Researcher: The target is a Knr4/Smi1-like domain-containing protein from Bacillota, possibly just one domain of it, and the binder is a nanobody. Numbering runs sequentially along each chain, with no antibody scheme.

Target sequence: MYQQNQSIIYPLPTDTLLQEREVAWRVKLPDDYKGFIKKENGVIPSKRYFHFEHNEKVIDRFLSILAISGEKTEEDYDIGVVSTQLEGRIVFDEDNVGMQLIPIAALFGGDFVCLNYVKETENPSICIWYHEESYELEPAIEFLANNFTEFLAMLQD

Starting nanobody: QVQLVESGGGLVQTGGSLRLSCAASGRTDDIAIMGWFRQAPGKEREFVSSIYLSDGKTFYANSVKGRFTISRDNAKNTVYLQMNSLKAEDTAVYYCAALSLEPLSPNFYRLKIYWGQGTQVTVSS

A model of the two together, with the target as the first chain:
């Protein structure tokens, strides 16, 4: 029995849209993340707390993938829109073969959870991007999990 | 900190070949990606090619696909750009670049791009 979460942002991304984003970002989105976002696009999760290294973090919401990005509320949570707003503090050089950090969840306080493609383009790790420690063209990140499924397993009520 | 030293540039005829080298020194274990950019007079710097040092995956700009090949020798901390079938439009200063994961503390990193000084490639007819 599925609980329908009213925070989910519609329309849900199709396989075609996700493939277009993989081409544009020059990465492979992991299958577990694709499975998640096709069902729970932009969701505010019920399990939204996680603890690591004696810290506690709170997810504001997962970011969404939308085919059409405007400048309105639901579109403010689009991965592409967020990445553009953070620009040089999260990406290095757009000419440097796609995106190395893809934000996927907003944290309270202005930090983001990201897919981390710095070492490879197919099996990203999960990291925290820190807004206060990140400078123009010098993002600051901390390792969080080996993959998306492992990250989801860290979440608590 | 990382230092990058390019070599192998020069003057070559259209249709010829050159091999560029870029040797990295310093904190080379922190380097995740190396690559090449170029800048022709009066133009913006443009991406040429890159290689991921962990798995060897390569990327190329459309303008050089099939003519240029990037490769690595991790034991020497060096990447190479083999440039074949050179054209006049390949004339530029070629810059090596490296993306580094610099540790600030355990599991905490600053990402930085390092650049070489550039090497001139001139293709004459």
């Amino acid at each position: 029995m599925y609980q329908q979460n009213q925070s989910i942002i519609y329309p849900l991304p199709t396989d075609t849209l996700l493939q277009e984003r993989e081409v544009a970002w020059r990465v492979k989105l992991p299958d577990d993340y694709k499975g998640f976002i096709k069902k729970e696009n932009g969701v505010i999760p019920s399990k939204r707390y996680f603890h690591f290294e004696h810290n506690e973090k709170v997810i504001d919401r997962f970011l969404s993938i939308l085919a059409i990005s405007g400048e309105k509320t639901e579109e403010d949570y689009d991965i592409g829109v967020v990445s553009t707003q953070l620009e040089g503090r999260i990406v290095f050089d757009e000419d440097n073969v796609g995106m190395q950090l893809i934000p996927i969840a907003a944290l309270f306080g202005g930090d983001f959870v990201c897919l981390n493609y710095v070492k490879e383009t197919e099996n990203p790790s999960i990291c925290i991007w820190y807004h206060e420690e990140s400078y123009e063209l010098e993002p600051a990140i901390e390792f969080l999990a080996n993959n998306f499924t492992e990250f989801l397993a860290m979440l608590q009520d | 900190q990382v230092q990058l030293v390019e070599s192998g540039g020069g003057l070559v005829q259209t249709g010829g070949s050159l091999r560029l080298s870029c040797a990295a020194s310093g904190r080379t274990d922190d380097i995740a990606i190396m690559g090449w950019f170029r800048q022709a007079p009066g133009k913006e710097r443009e991406f040429v090619s890159s290689i991921y040092l962990s798995d060897g995956k390569t990327f190329y700009a459309n303008s050089v696909k099939g003519r240029f090949t990037i490769s690595r020798d991790n034991a020497k901390n060096t990447v190479y750009l083999q440039m074949n079938s050179l054209k006049a439009e390949d004339t530029a200063v070629y810059y090596c670049a490296a993306l580094s994961l610099e540790p600030l503390s355990p599991n905490f990193y600053r990402l930085k791009i390092y650049w070489g000084q550039g090497t001139q490639v001139t293709v004459s007819s």

What is the site like?

Modeller: It is mostly loops, with an exposed strand around target Ile141 and Phe143. The nanobody's CDR3 pairs with that strand and covers target Phe92 and Val118, while CDR2 meets the loop running from there to Glu122. All structures and outcomes here come from computed assessments of the interface, not from laboratory measurement.

Researcher: What happens with K57G/Y109S?

Modeller: It ranks far lower, and no reliable binding arrangement emerges. In CDR2, Lys57 forms a salt bridge with target Glu122, which glycine cannot do. In CDR3, Tyr109 pairs backbone to backbone with target Ile141. Serine could keep that bond but may support the loop less well. Either edit could be responsible.

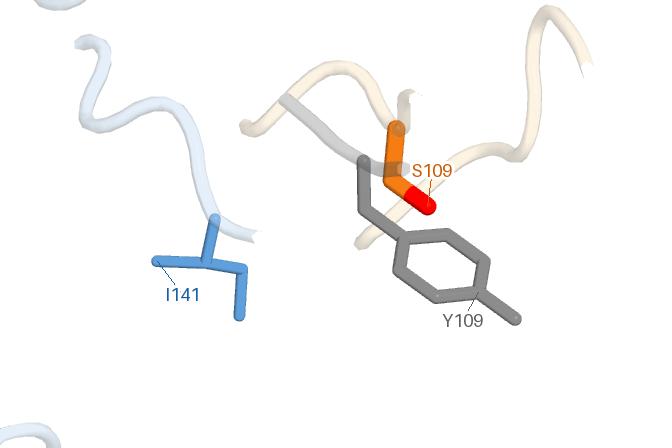
Y109S near target Ile141, overlaid on the earlier pose, with the old side chain gray, the new one orange and target residues blue, as in all close-ups. In every panel, a dashed line is a polar contact in that particular model; a bond that most other predictions lack is treated as absent in the text.

Researcher: And L101M, in CDR3?

Modeller: This ranks higher and becomes the working design. The binder's Leu101 rests against target Val118 and Lys119. Methionine keeps both and also reaches target Ile141, so its longer, flexible side chain probably fills this hydrophobic space better.

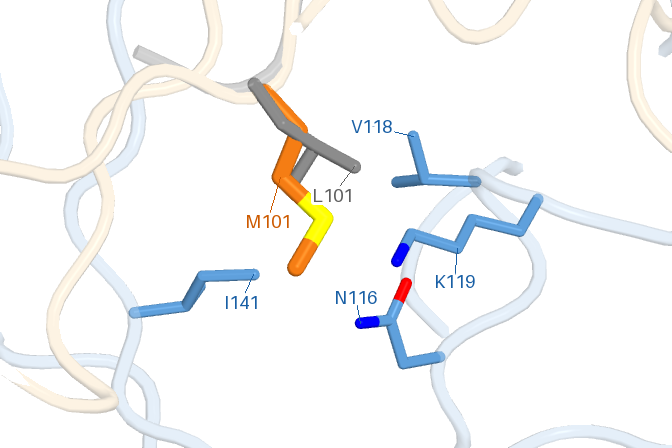
L101M with target Asn116, Val118, Lys119 and Ile141.

Researcher: How does S105R/N107G fare?

Modeller: The ranking is about level, so neither CDR3 edit is kept. Position 105 has no lasting target contact as serine or arginine. Gly107 loses the asparagine's packing against target Phe143 but preserves the backbone hydrogen bond, which may be why it is tolerated. Elsewhere, binder Tyr52 gains a hydrogen bond to target Gln100, while some packing slips away.

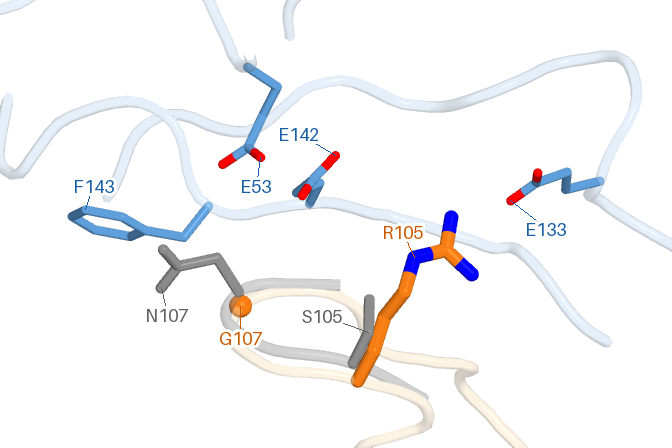
S105R/N107G with target Glu53, Glu133, Glu142 and Phe143.

Researcher: What about S54R/F108A?

Modeller: That ranks lower and is dropped. In CDR2, Ser54 hydrogen-bonds to the backbone of target Lys119, and arginine trades this for a salt bridge with target Glu120. In CDR3, Phe108 lies against target Tyr130, Glu133, Ile141 and Glu142, whereas alanine reaches only Glu142. Binder Lys112 gains a salt bridge with target Glu138, but the new charge pairs apparently do not cover the losses.

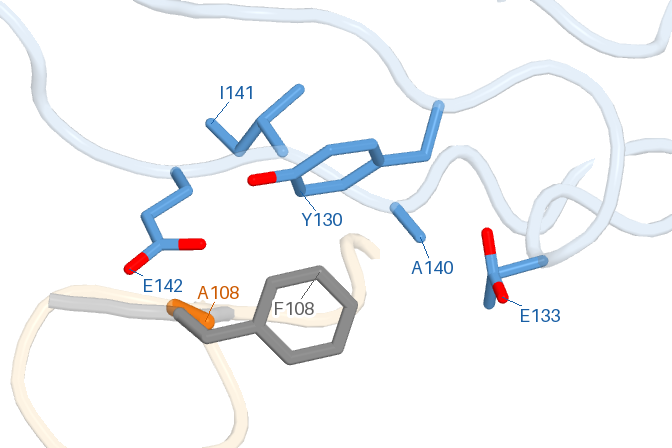
F108A with target Tyr130, Glu133, Ile141 and Glu142.

Researcher: And S105R/F108A?

Modeller: It ranks about the same as the working design, which stays. Ala108 again gives up the ring's contacts except with target Glu142. Where Ser105 made no steady contact, Arg105 now forms salt bridges with target Glu133 and Glu142, plausibly using room the ring vacates. The bridge from binder Lys112 to target Glu138 also appears.

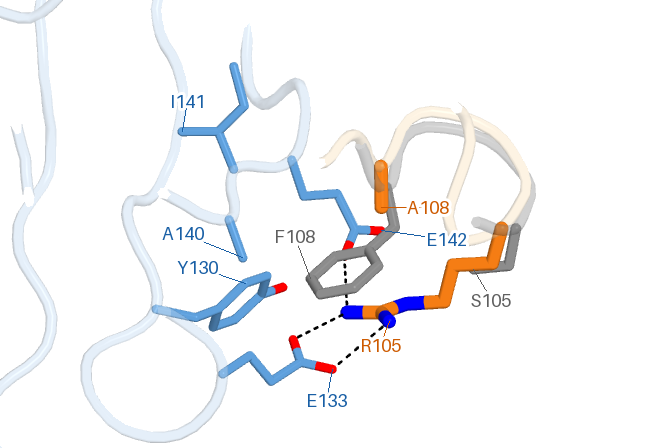
S105R/F108A with target Tyr130, Glu133, Ile141 and Glu142.

Researcher: What does D55K/F108A do?

Modeller: The ranking hardly moves, and the pair is left out. Asp55 in CDR2 sits near the like-charged target Glu120, and lysine turns that into a salt bridge. However, binder Ser54 loses its bond to target Lys119, binder Lys57 loses its bridge to target Glu122, and Ala108 sheds the same packing as before. The gains and losses may simply cancel.

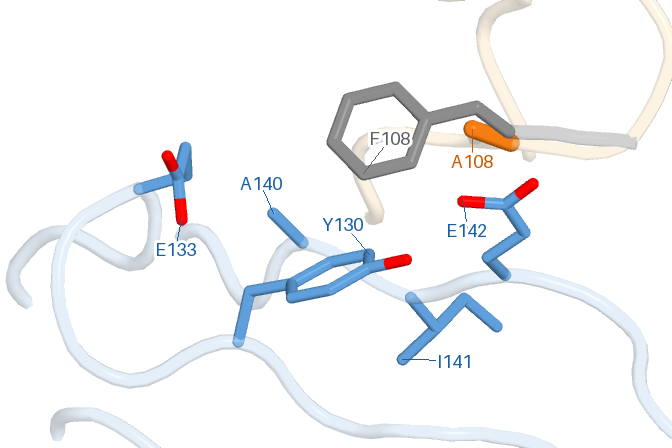
F108A beside target Tyr130, Glu133, Ile141 and Glu142.

Researcher: And S105R alone?

Modeller: It ranks essentially level and is not adopted. With binder Phe108 present, arginine finds no steady partner, just like serine. Since adding F108A gives a similar ranking, that ring seems less important than its contacts suggest, at least alongside Arg105.

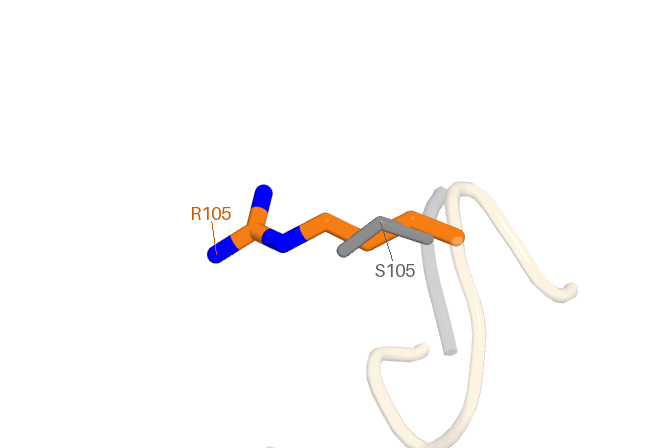
S105R, with no target residue close enough to be drawn.

Researcher: What about I113V, in CDR3?

Modeller: The design ranks far lower. Ile113 leans on target Phe92, but with valine the nanobody shifts position and the residue only grazes target Ala67. Isoleucine's extra carbon may help seat the loop, though the contacts do not fully explain so large a change.

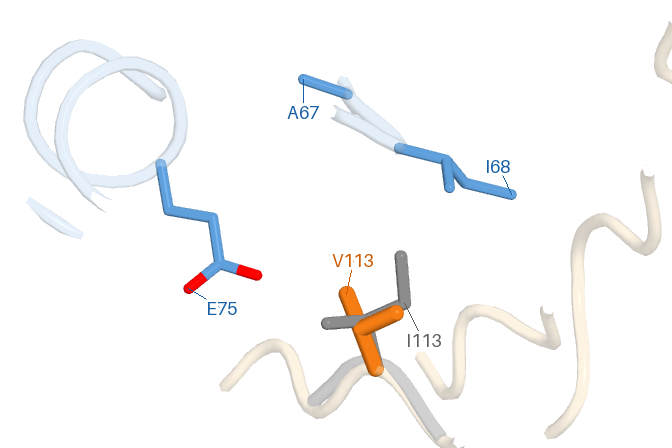
I113V near target Ala67, Ile68 and Glu75, with the old binder overlaid on the new pose.

Researcher: How does S50D/F108A compare?

Modeller: It ranks higher, and both edits join Met101 in the working design. Ser50 in CDR2 only brushes target Val97, while aspartate forms a salt bridge with target Arg26. Binder Arg45, in the framework, gains bridges to target Asp93 and Asp95, and binder Tyr52 bonds to target Gln100. Ala108 again keeps only target Glu142. No other design with F108A has ranked higher, so the new charge pairing is the likelier cause, though S50D is not tested alone.

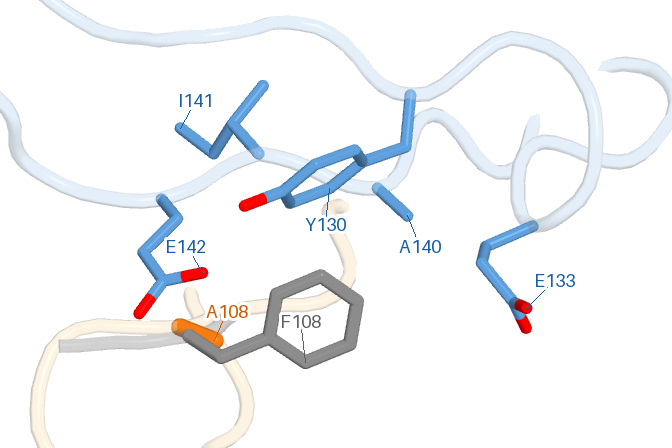
F108A near target Tyr130, Glu133, Ala140, Ile141 and Glu142.

Researcher: What comes of D50Y/N107Y?

Modeller: This pair ranks far lower, without a dependable pose. Tyrosine cannot replace the salt bridge from binder Asp50 to target Arg26. The other tyrosine adds bulk where binder Asn107 pairs with target Phe143. Lost charge and crowding are both plausible, and cannot be separated here.

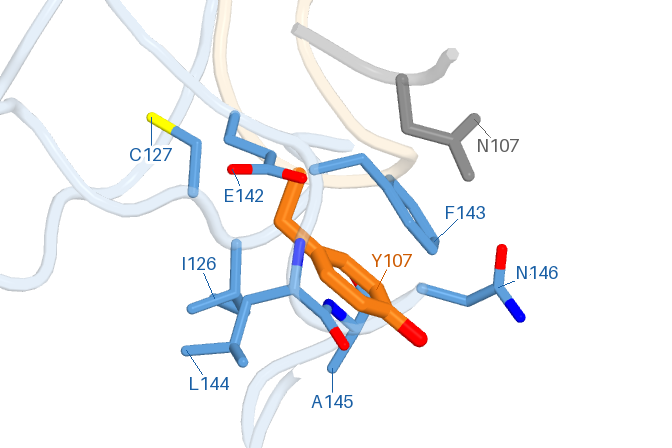
N107Y overlaid on the earlier pose, near target Glu142, Phe143 and Leu144.

Researcher: And F59N, in CDR2?

Modeller: On its own it ranks far lower. Phe59 lies against target Arg26 and Thr121, while the smaller, polar asparagine holds no steady contact. Binder Asp50 also loses its bridge to Arg26, and binder Ala32 leaves target Val118. The ring probably helps position that arginine, and a new contact to it from binder Phe47 does not compensate.

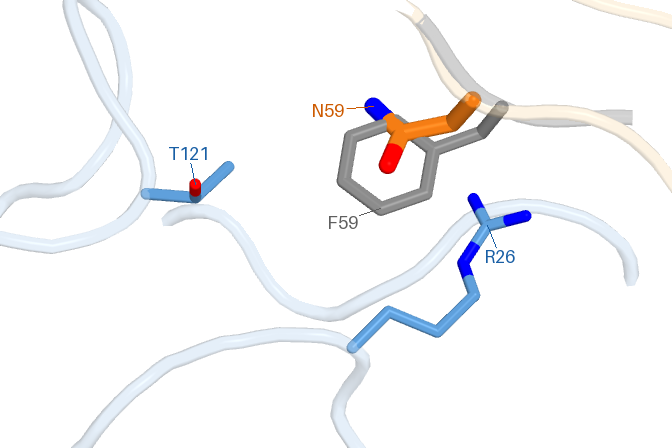
F59N with target Arg26 and Thr121.

Researcher: What happens with Y52Q/L99V?

Modeller: It ranks far lower, and the prediction settles on no trustworthy complex. Tyr52 in CDR2 spans the target loop from Val118 to Thr121 and hydrogen-bonds to target Gln100. Glutamine lacks that broad face. In CDR3, Leu99 touches target Phe92, which the shorter valine may struggle to reach. Either loss could matter.

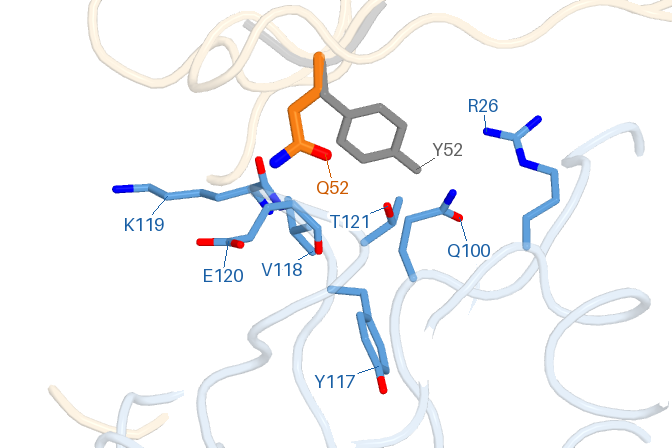
Y52Q overlaid on the earlier pose, with target Arg26, Gln100 and the stretch from Tyr117 to Thr121.

Researcher: And N107V/I113V?

Modeller: The result ranks far lower. Val107 touches target Glu53 and Glu142 but loses the asparagine's backbone bond and packing with target Phe143. Val113 keeps target Phe92 but loses target Asp93, which binder Trp115 now contacts. I113V is harmful alone on an earlier design, so Val107's share is uncertain.

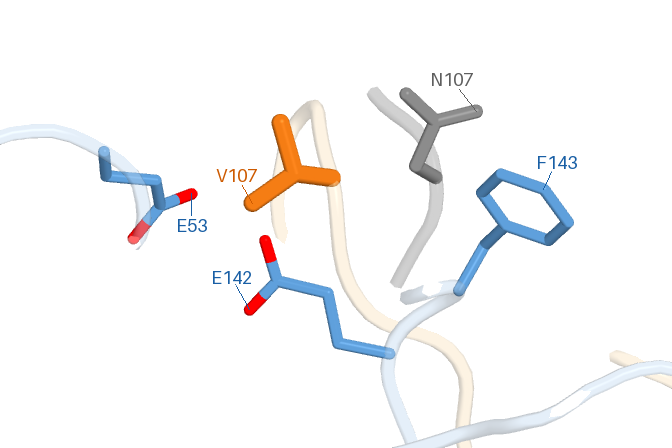
N107V with target Glu53, Glu142 and Phe143.

Researcher: What about S54D/L99I?

Modeller: It ranks far lower, with no credible placement on the target. Binder Ser54 bonds to the backbone of target Lys119, and aspartate would add negative charge near target Glu120 and the binder's own Asp55. Isoleucine branches closer to the backbone than Leu99 and may fit poorly against target Phe92. Both explanations remain inferences.

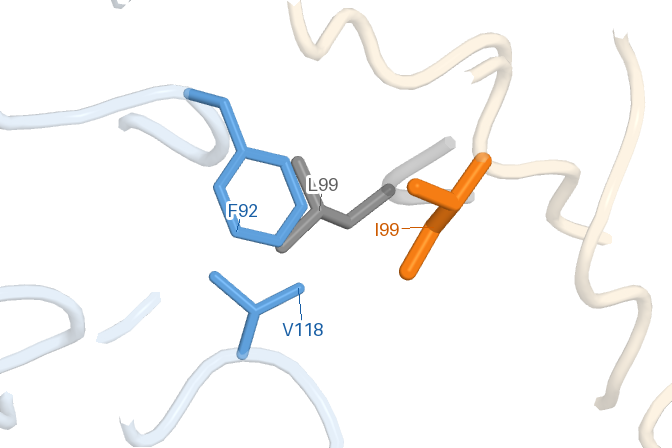
L99I with target Phe92 and Val118.

Researcher: How does L104D/N107G do?

Modeller: This one ranks far lower, and its pose is unresolved. Leu104 in CDR3 just grazes target Ala140, and aspartate would bring negative charge near target Glu133 and Glu142. Glycine removes the side chain that binder Asn107 lays against target Phe143. Its earlier tolerance points toward Asp104, but that was with binder Phe108 still in place.

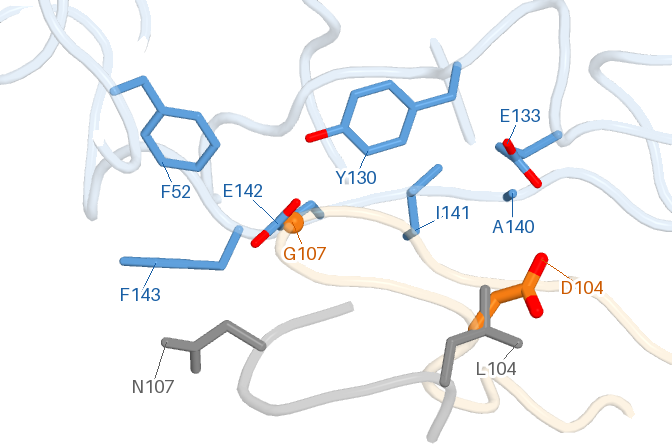
L104D/N107G overlaid on the earlier pose, with target Glu133, Ala140, Glu142 and Phe143.

Researcher: And L99Y/S105R?

Modeller: It ranks higher, and both edits are kept. Tyr99 retains leucine's contact with target Phe92 and adds packing and a hydrogen bond with target Asp93, which binder Arg45 releases. Arg105 bridges to target Glu133 and Glu142, where serine had no steady partner. Binder Leu111 also reaches Phe92, and binder Tyr52 switches its hydrogen bond from target Gln100 to Arg26. S105R was neutral earlier, which suggests Tyr99 contributes, but neither edit is isolated on this design.

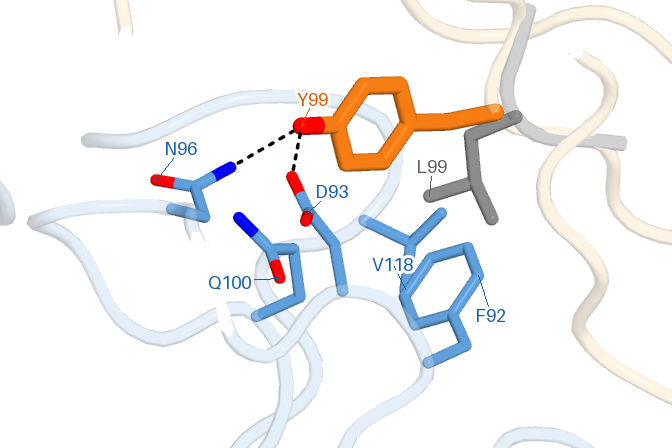
L99Y with target Phe92, Asp93, Asn96, Gln100 and Val118.

Researcher: Which design is best overall?

Modeller: That last one, carrying S50D/L99Y/L101M/S105R/F108A. It ranks far higher than the start and its predicted interface is confident, though real binding is unknown.

Final nanobody: QVQLVESGGGLVQTGGSLRLSCAASGRTDDIAIMGWFRQAPGKEREFVSDIYLSDGKTFYANSVKGRFTISRDNAKNTVYLQMNSLKAEDTAVYYCAAYSMEPLRPNAYRLKIYWGQGTQVTVSS

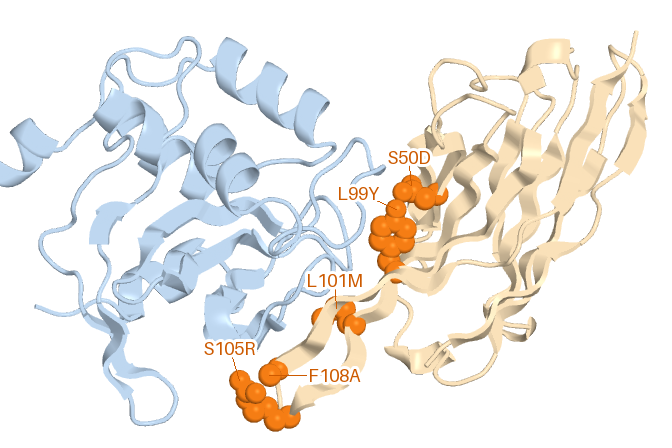
The final complex, with the target pale blue, the binder pale orange and side chains that differ from the start as orange spheres.

Researcher: So what does this target want from a binder?

Modeller: The predictions favor a CDR3 that pairs its backbone with target Pro139, Ile141 and Phe143, through binder Leu111, Tyr109 and Asn107. Around target Phe92 and Val118, they favor substantial hydrophobic side chains: binder Met101, Leu111 and Ile113, plus Tyr99, whose hydroxyl can also engage target Asp93. In CDR2, they favor aromatic Tyr52 and Phe59, with a small hydrogen-bonding Ser54.

Charges are best matched to their neighbours: binder Asp50 to target Arg26, Lys57 to target Glu122, and Arg105 to target Glu133 and Glu142, with a small residue at binder position 108. A new salt bridge alone does not guarantee a higher rank.

The clearest things to avoid are shortening binder Ile113 and replacing the Phe59 ring with a small polar group. On weaker evidence from paired edits, the predictions also disfavor aspartate at binder positions 54 and 104, valine or isoleucine at 99, and tyrosine or valine at 107.